# Side-chain replacements in a minibinder against Protein LURP-one-related 7

The target is Protein LURP-one-related 7.

Target sequence: MASWAPVYPAVVPIPVDLFVSKKHPGLNGDLGFADSLGNIVFKVNFDKSSKSSFKRVLLDASGNPLITVFRDGKGSWQGFKGGDNREKDLIFRVKRTVKKLTRTELEVFLVGEISRESTPDFKVKGFPFQRSCTIYRSDSIVAQTSLMYKLHQIYARRSKYRLTIFPGSVDHSLIASLIVIFLYGQ

Starting binder sequence: SPMFEELIIMLAALKERLDDGESSLEYIREATKAAQNYVKNHPPKSPVEEKQVKKIKKMAKKLLKRLQ

Modelled complex:
């Protein structure tokens, strides 16, 4: 049984773009995901005064917690429904495959389904410092990032980029939480 | 080399994380030292790569100085 956030409506037949940035108005430097009209869809709560960055909470526009991502003491990431990291709320686990200093692959395992524990439900592959990644479900691309700036402008700390989520039964809050883990999951 | 450019991008991102307090100092230090080690072991083969390596060395030195 999947206990994660509701599936995005299957009646949306075209890709959905979310614009990811720490510079969205009104978020005071927090990471946000905005639609094409500039409305905030998701935002990420984290404590900037803490030297420990083990926990991030994905919120909706109203501040309601959707998914909490937490890095355990072994360096693996876990996703929890809601605003806390209680075992009963666990909805996915992430195994980090770190092959190179600048490249990362993640394997994502949904909790509560009758599935083989060795076969990931999602894979995330890319370059976290370039904010470039592709999210796969089996062999199909379900989401992909693209830079909104020329490569040379990356050095000027331009951090806005486009996340495209392709049509299907993939929960957008799940995809957003994987982007958070990818960006912060060294 | 595409790796030199990737390291420049990484070092810029690590500076942002240090400025914002978003990553452990140990991780930033280790990644910065890995960039230094890479350029030590991979000599540049063109004027473009020489410029990239000089930039990597400068960025890494500044980051490590901040982490003392």
């Amino acid at each position: 049984m999947a206990s994660w956030a509701p599936v995005y409506p299957a009646v949306v037949p075209i890709p959905v773009d979310l614009f990811v940035s720490k510079k969205h108005p009104g978020l005071n430097g927090d990471l946000g995901f905005a639609d094409s009209l500039g409305n905030i869809v998701f935002k990420v709560n984290f404590d900037k005064s803490s030297k420990s960055s083990f926990k991030r909470v994905l919120l909706d526009a109203s501040g309601n917690p959707l998914i909490t991502v937490f890095r355990d003491g072994k360096g693996s990431w876990q996703g929890f429904k809601g605003g806390d990291n209680r075992e009963k709320d666990l909805i996915f686990r992430v195994k980090r495959t770190v092959k190179k200093l600048t490249r990362t692959e993640l394997e994502v395992f949904l909790v509560g389904e009758i599935s083989r524990e060795s076969t990931p439900d999602f894979k995330v592959k890319g370059f976290p410092f370039q904010r470039s990644c592709t999210i796969y479900r089996s062999d199909s691309i379900v989401a992909q990032t693209s830079l909104m700036y020329k490569l040379h402008q990356i050095y000027a700390r331009r951090s806005k980029y486009r996340l495209t989520i392709f049509p299907g039964s993939v929960d957008h809050s799940l995809i957003a939480s994987l982007i958070v883990i990818f960006l912060y999951g060294q | 080399s595409p790796m030199f450019e990737e390291l420049i991008i990484m070092l810029a991102a690590l500076k942002e994380r240090l400025d914002d307090g978003e990553s452990s100092l140990e991780y930033i230090r280790e990644a910065t030292k890995a960039a230094q080690n890479y350029v030590k072991n991979h000599p540049p083969k063109s004027p473009v790569e020489e410029k990239q390596v000089k930039k990597i060395k400068k960025m890494a030195k500044k980051l490590l100085k901040r982490l003392q």

All structures and effects on binding described here come from computational prediction, and none has been measured in a laboratory.

## 1. Glycine in place of Glu5

Introduced into the starting binder, which serves as the first template, glycine in place of Glu5 produces a loss in predicted binding. Glu5 only grazes target Tyr155, and the variant cannot be placed reliably on the target. So marginal a contact hardly explains the loss; flexible glycine may instead destabilize the binder's first helix.

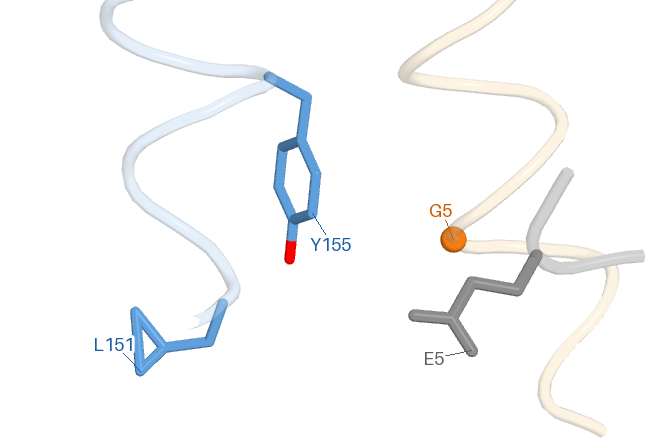
Glycine (orange) in place of Glu5 (gray), with target Leu151 and Tyr155 in blue. In every panel, a dashed line is a polar contact in that particular model; some don't hold up in repeat predictions, and the text doesn't count them.

## 2. Valine in place of Leu14

With valine in place of Leu14, the binder is predicted to bind more weakly than the template. Leu14 rests against target Phe129 from the first helix, whereas the position of valine is uncertain. Shorter and branched near the backbone, valine probably reaches the ring less well and suits a helix less, and leucine stays.

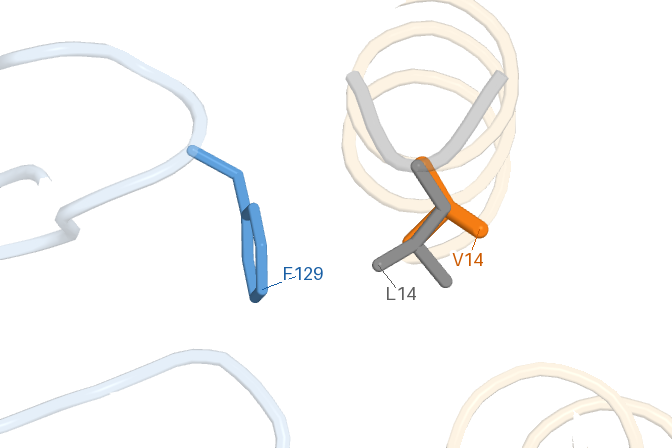
Valine in place of Leu14, with target Phe129.

## 3. Lysine in place of Ala31

Following the introduction of lysine in place of Ala31, the complex shows greatly improved predicted binding. Alanine, in the second helix, scarcely reaches target Leu101, but lysine donates a hydrogen bond to that residue's backbone. Binder Ser23 also gains a hydrogen bond to the backbone of target Gln186. The long side chain and its terminal amine plausibly tie the second helix to the target's loop, and this variant becomes the template.

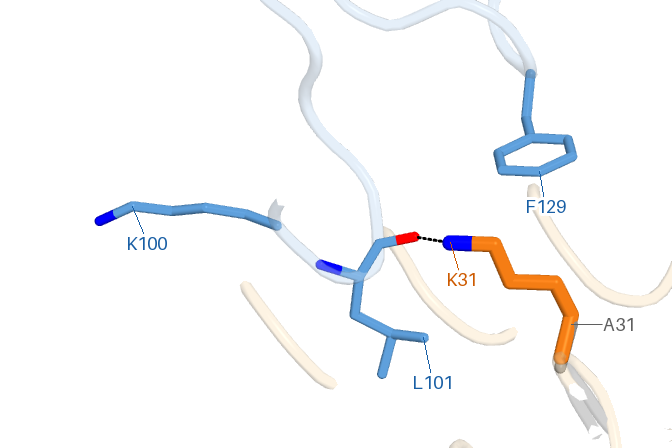
Lysine in place of Ala31, with target Lys100, Leu101 and Phe129.

## 4. Valine in place of Lys31

Within the binder, valine in place of Lys31 decreases predicted affinity. The hydrogen bond to target Leu101 gives way to a glancing contact, and binder Ser23 loses its bond to target Gln186. Like alanine, valine is short and has no side-chain donor, which suggests that this position needs reach and a polar tip. Lysine is retained.

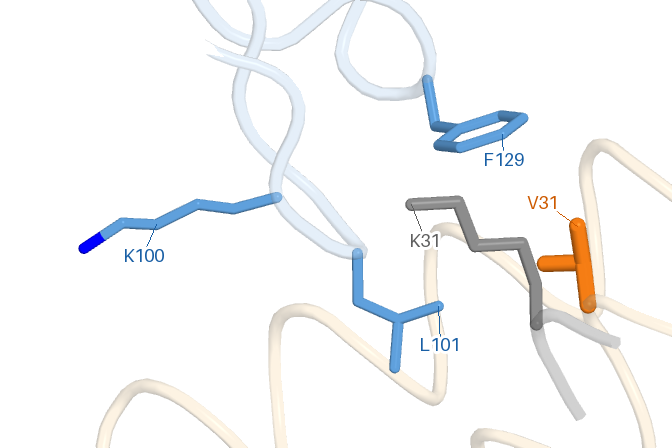
Valine in place of Lys31, with target Lys100, Leu101 and Phe129.

## 5. Tryptophan in place of Ile8

Introduced into the template, tryptophan in place of Ile8 produces essentially no change in predicted binding. Neither side chain keeps a stable contact with the target from this first-helix position, so the large ring apparently adds no useful surface. Elsewhere, binder Arg17 comes near the similarly charged target Arg131, without evident net cost. The template keeps isoleucine.

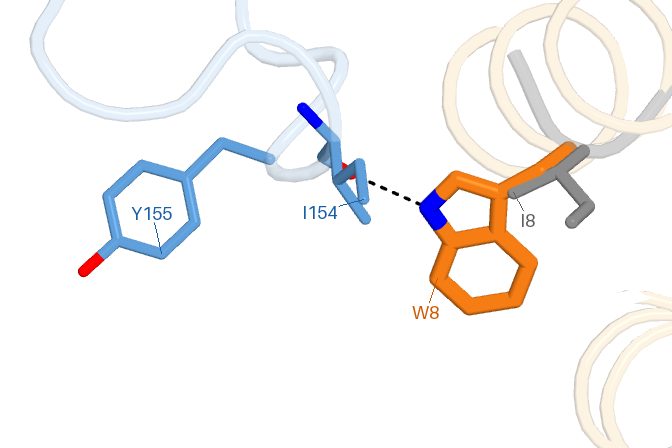
Tryptophan in place of Ile8, with target Ile154 and Tyr155.

## 6. Alanine in place of Ser23

A binder with alanine in place of Ser23 is expected to bind about as strongly as the template. This loop residue loses its hydrogen bond to the backbone of target Gln186, and binder Arg17 no longer lies against target Phe129. Serine stays, but its bond appears dispensable, implying that the gain from Lys31 owes more to the lysine's own contact.

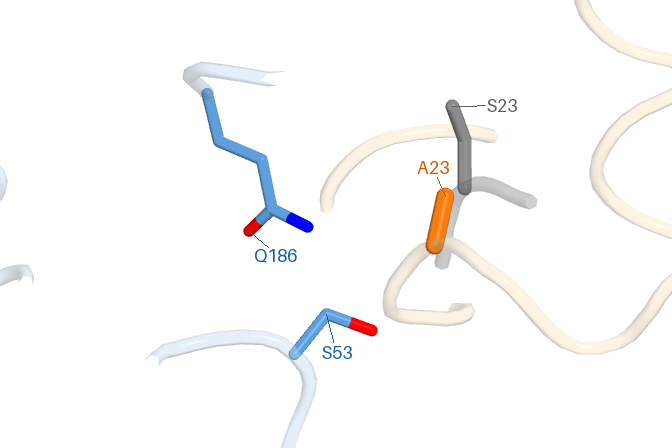
Alanine in place of Ser23, with target Ser53 and Gln186.

## 7. Aspartate in place of Glu22

With aspartate in place of Glu22, the modelled complex shows improved binding. Both acids form a salt bridge from the binder's loop to target Lys22. Aspartate gives up the packing against target Tyr184, while its backbone gains a hydrogen bond to target Arg56. The shorter side chain may draw the loop closer while preserving the charge pair. The replacement is carried forward with Lys31.

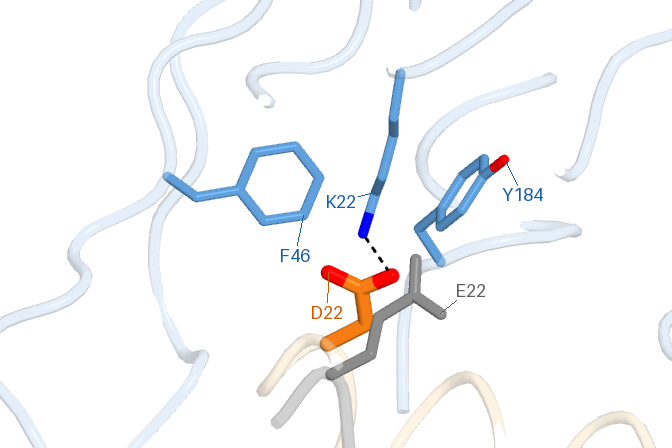
Aspartate in place of Glu22, with target Lys22, Phe46 and Tyr184.

## 8. Valine in place of Ile8

Valine in place of Ile8 does not appreciably alter the binder's predicted affinity. Neither residue engages the target consistently. Since a smaller side chain matters as little as the larger tryptophan, the position seems to lie outside the working interface, and the template is unchanged.

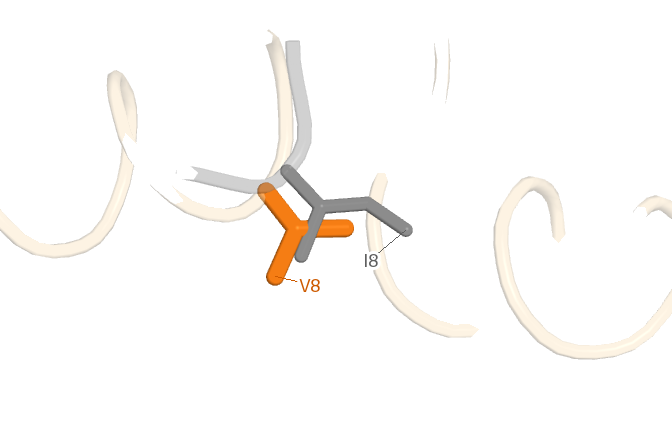
Valine in place of Ile8, with no target residue near enough to be drawn.

## 9. Proline in place of Ala13

Introduced into the template, proline in place of Ala13 produces a large loss in predicted binding. Alanine sits against target Phe129, and no dependable bound arrangement emerges for the variant. Proline lacks the amide hydrogen needed for helical hydrogen bonding, so it probably distorts the first helix where it meets the target. The replacement is discarded.

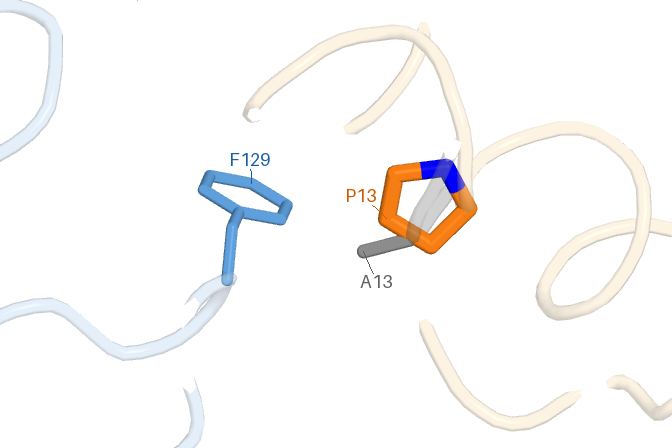
Proline in place of Ala13, with target Phe129.

## 10. Lysine in place of Glu16

The binder with lysine in place of Glu16 is predicted to bind more weakly than the template. Glutamate forms a salt bridge from the first helix to target Arg131, whereas lysine merely brushes target Ser159. Binder Ser24 also loses its backbone hydrogen bond with target Gln186, and binder Tyr27 its packing against target Phe129. A positive charge probably suits this arginine-rich patch poorly, and glutamate remains.

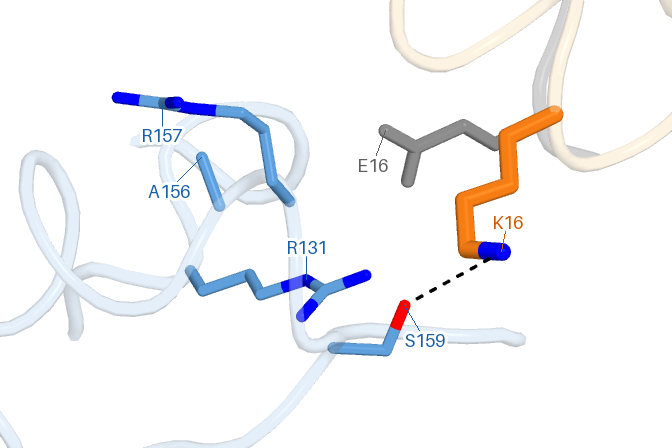
Lysine in place of Glu16, with target Arg131, Ala156, Arg157 and Ser159.

## 11. Tryptophan in place of Met10

Following the introduction of tryptophan in place of Met10, the complex shows severely impaired predicted binding. Methionine extends from the first helix to target Leu101 and Phe129, while the variant's placement is too uncertain to assign contacts. A rigid indole ring may not fit where a slender, flexible chain does. The template keeps methionine.

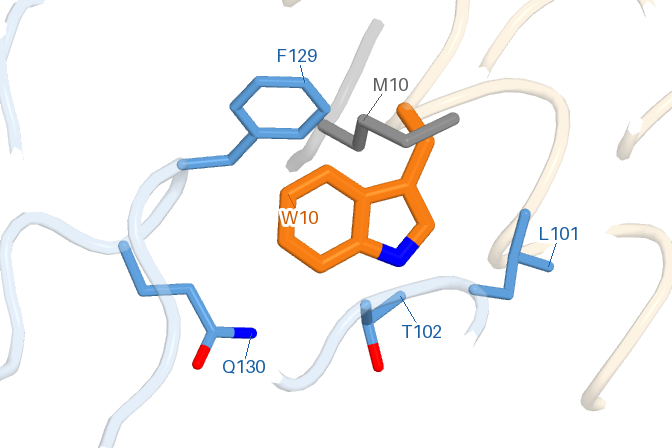
Tryptophan in place of Met10, with target Leu101, Thr102, Phe129 and Gln130.

## 12. Histidine in place of Ser24

Within the binder's loop, histidine in place of Ser24 decreases predicted affinity. Serine shares a backbone-to-backbone hydrogen bond with target Gln186, against which histidine only leans. Binder Asp22 also loses its salt bridge to target Lys22 and its backbone bond to target Arg56. The bulkier ring appears to displace the loop, and the replacement is not kept.

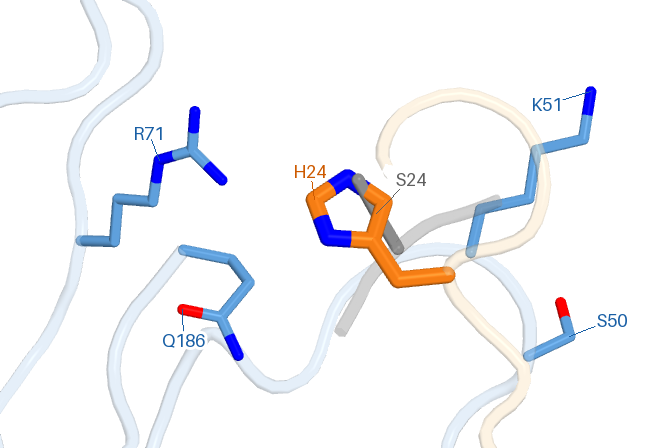
Histidine in place of Ser24, with target Ser50, Lys51, Arg71 and Gln186.

## 13. Aspartate in place of Ala13

Introduced into the template, aspartate in place of Ala13 produces a gain in predicted binding. Aspartate preserves the contact with target Phe129, lies against target Arg158, and forms salt bridges with both that arginine and target Arg131.

Its neighbours rearrange. Binder Glu16 exchanges its salt bridge with target Arg131 for a hydrogen bond to the backbone of target Arg158. Binder Arg17 leaves target Phe129, bonds to the backbone of target Pro128 and approaches the like charge of target Arg131, while binder Ile9 loses contact with target Gln130. The new charge pairs probably outweigh these costs, consistent with proline's penalty arising from the backbone rather than from a need for alanine. This variant becomes the template.

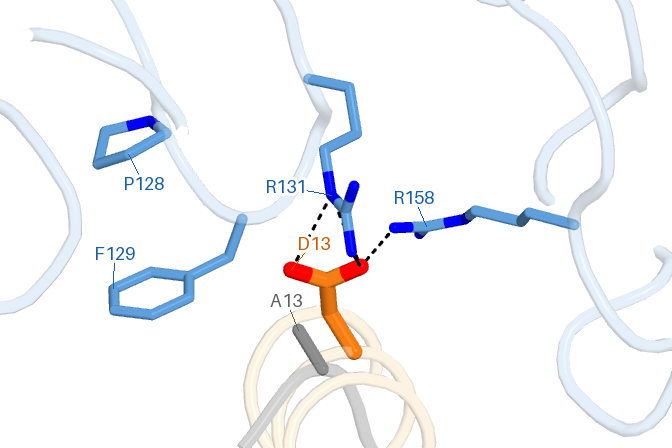
Aspartate in place of Ala13, with target Pro128, Phe129, Arg131 and Arg158.

## 14. Threonine in place of Asp22

With threonine in place of Asp22, the binder is expected to bind about as strongly as the template. In this template, aspartate forms salt bridges with target Lys22 and Arg131 and rests against target Tyr184. Threonine instead packs against target Lys22, Phe46 and Tyr184, and its backbone bonds to target Arg56.

Elsewhere, binder Arg17 regains target Phe129, binder Met10 loses target Leu101, and binder Asp20 trades its backbone bond to target Lys22 for packing. The new contacts seem to offset the lost charge pairs, and aspartate stays.

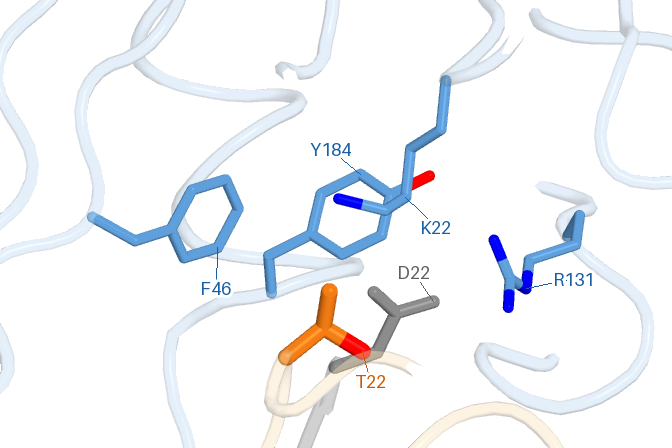
Threonine in place of Asp22, with target Lys22, Phe46, Arg131 and Tyr184.

## 15. Leucine in place of Ala12

With leucine in place of Ala12, the modelled complex shows essentially unchanged binding. Alanine, in the first helix, makes faint contact with target Ile154, and leucine settles against target Tyr155. This added hydrophobic contact brings no evident benefit, perhaps because it is peripheral, and alanine is retained.

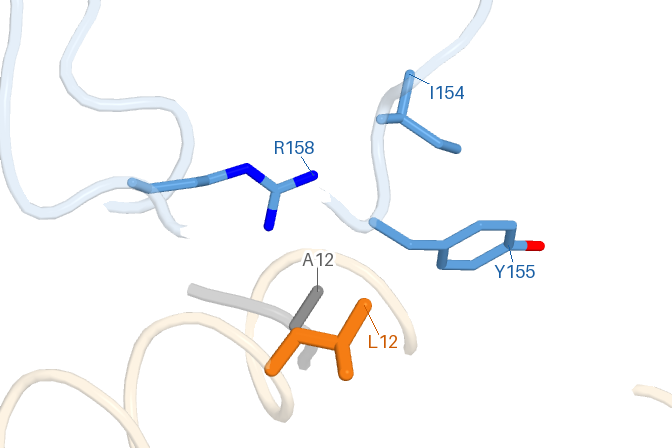
Leucine in place of Ala12, with target Ile154, Tyr155 and Arg158.

## 16. Valine in place of Ile8, alongside Asp13

Within the binder that now carries Asp13, valine in place of Ile8 leaves predicted affinity about the same. Isoleucine skims target Ile154, and valine has no persistent contact. Binder Glu6 gains a salt bridge with target Arg103, binder Glu6 and Ile9 meet target Phe127, and binder Met10 loses target Leu101. These shifts yield no clear advantage, so the template stands.

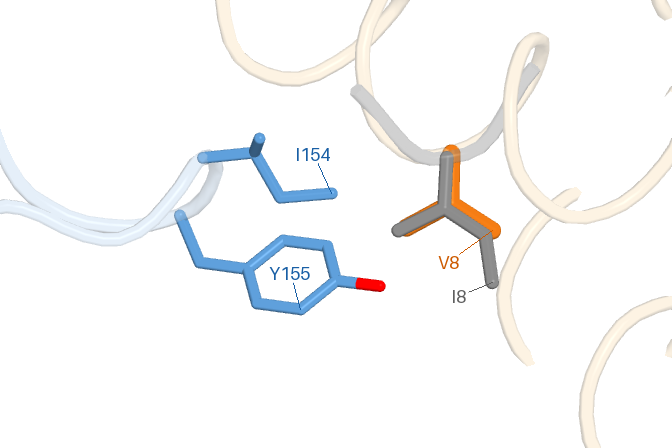
Valine in place of Ile8, with target Ile154 and Tyr155.

## The resulting design and the target's preferences

The best design combines lysine in place of Ala31, aspartate in place of Glu22 and aspartate in place of Ala13. It is predicted to bind far better than the starting binder, and its interface is modelled with confidence.

Final binder sequence: SPMFEELIIMLADLKERLDDGDSSLEYIREKTKAAQNYVKNHPPKSPVEEKQVKKIKKMAKKLLKRLQ

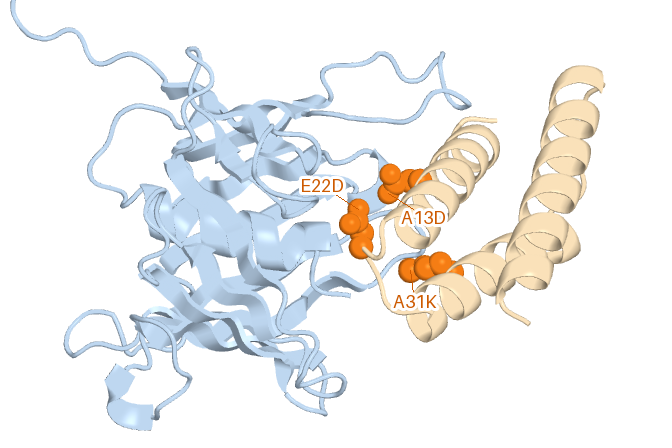
The final complex, with the target in pale blue, the binder in pale orange and the side chains that differ from the start as orange spheres.

The predictions favor a binder that covers target Leu101 and Phe129 with well-fitted hydrophobic side chains. Binder Met10 and Leu14 do so, supported by Leu7, Tyr27 and Tyr38, which are not varied here. Beside this patch, a long hydrogen-bond donor at binder position 31 gives the largest predicted gain, with lysine reaching the backbone of target Lys100 and Leu101 in the final model.

Acidic residues are favored at binder positions 13 and 16, facing target Arg131, Arg157 and Arg158. In the binder's loop, position 22 does best with a short polar residue, either aspartate or threonine, and a small serine at position 24 allows backbone pairing with target Gln186. Binder positions 8, 12 and 23 tolerate the replacements tried but gain nothing from them.

The predictions disfavor glycine at binder position 5 and proline at 13, both poor helix formers. They likewise disfavor bulky rings at 10 and 24, a short branched side chain at 14 or 31, and a positive charge at 16.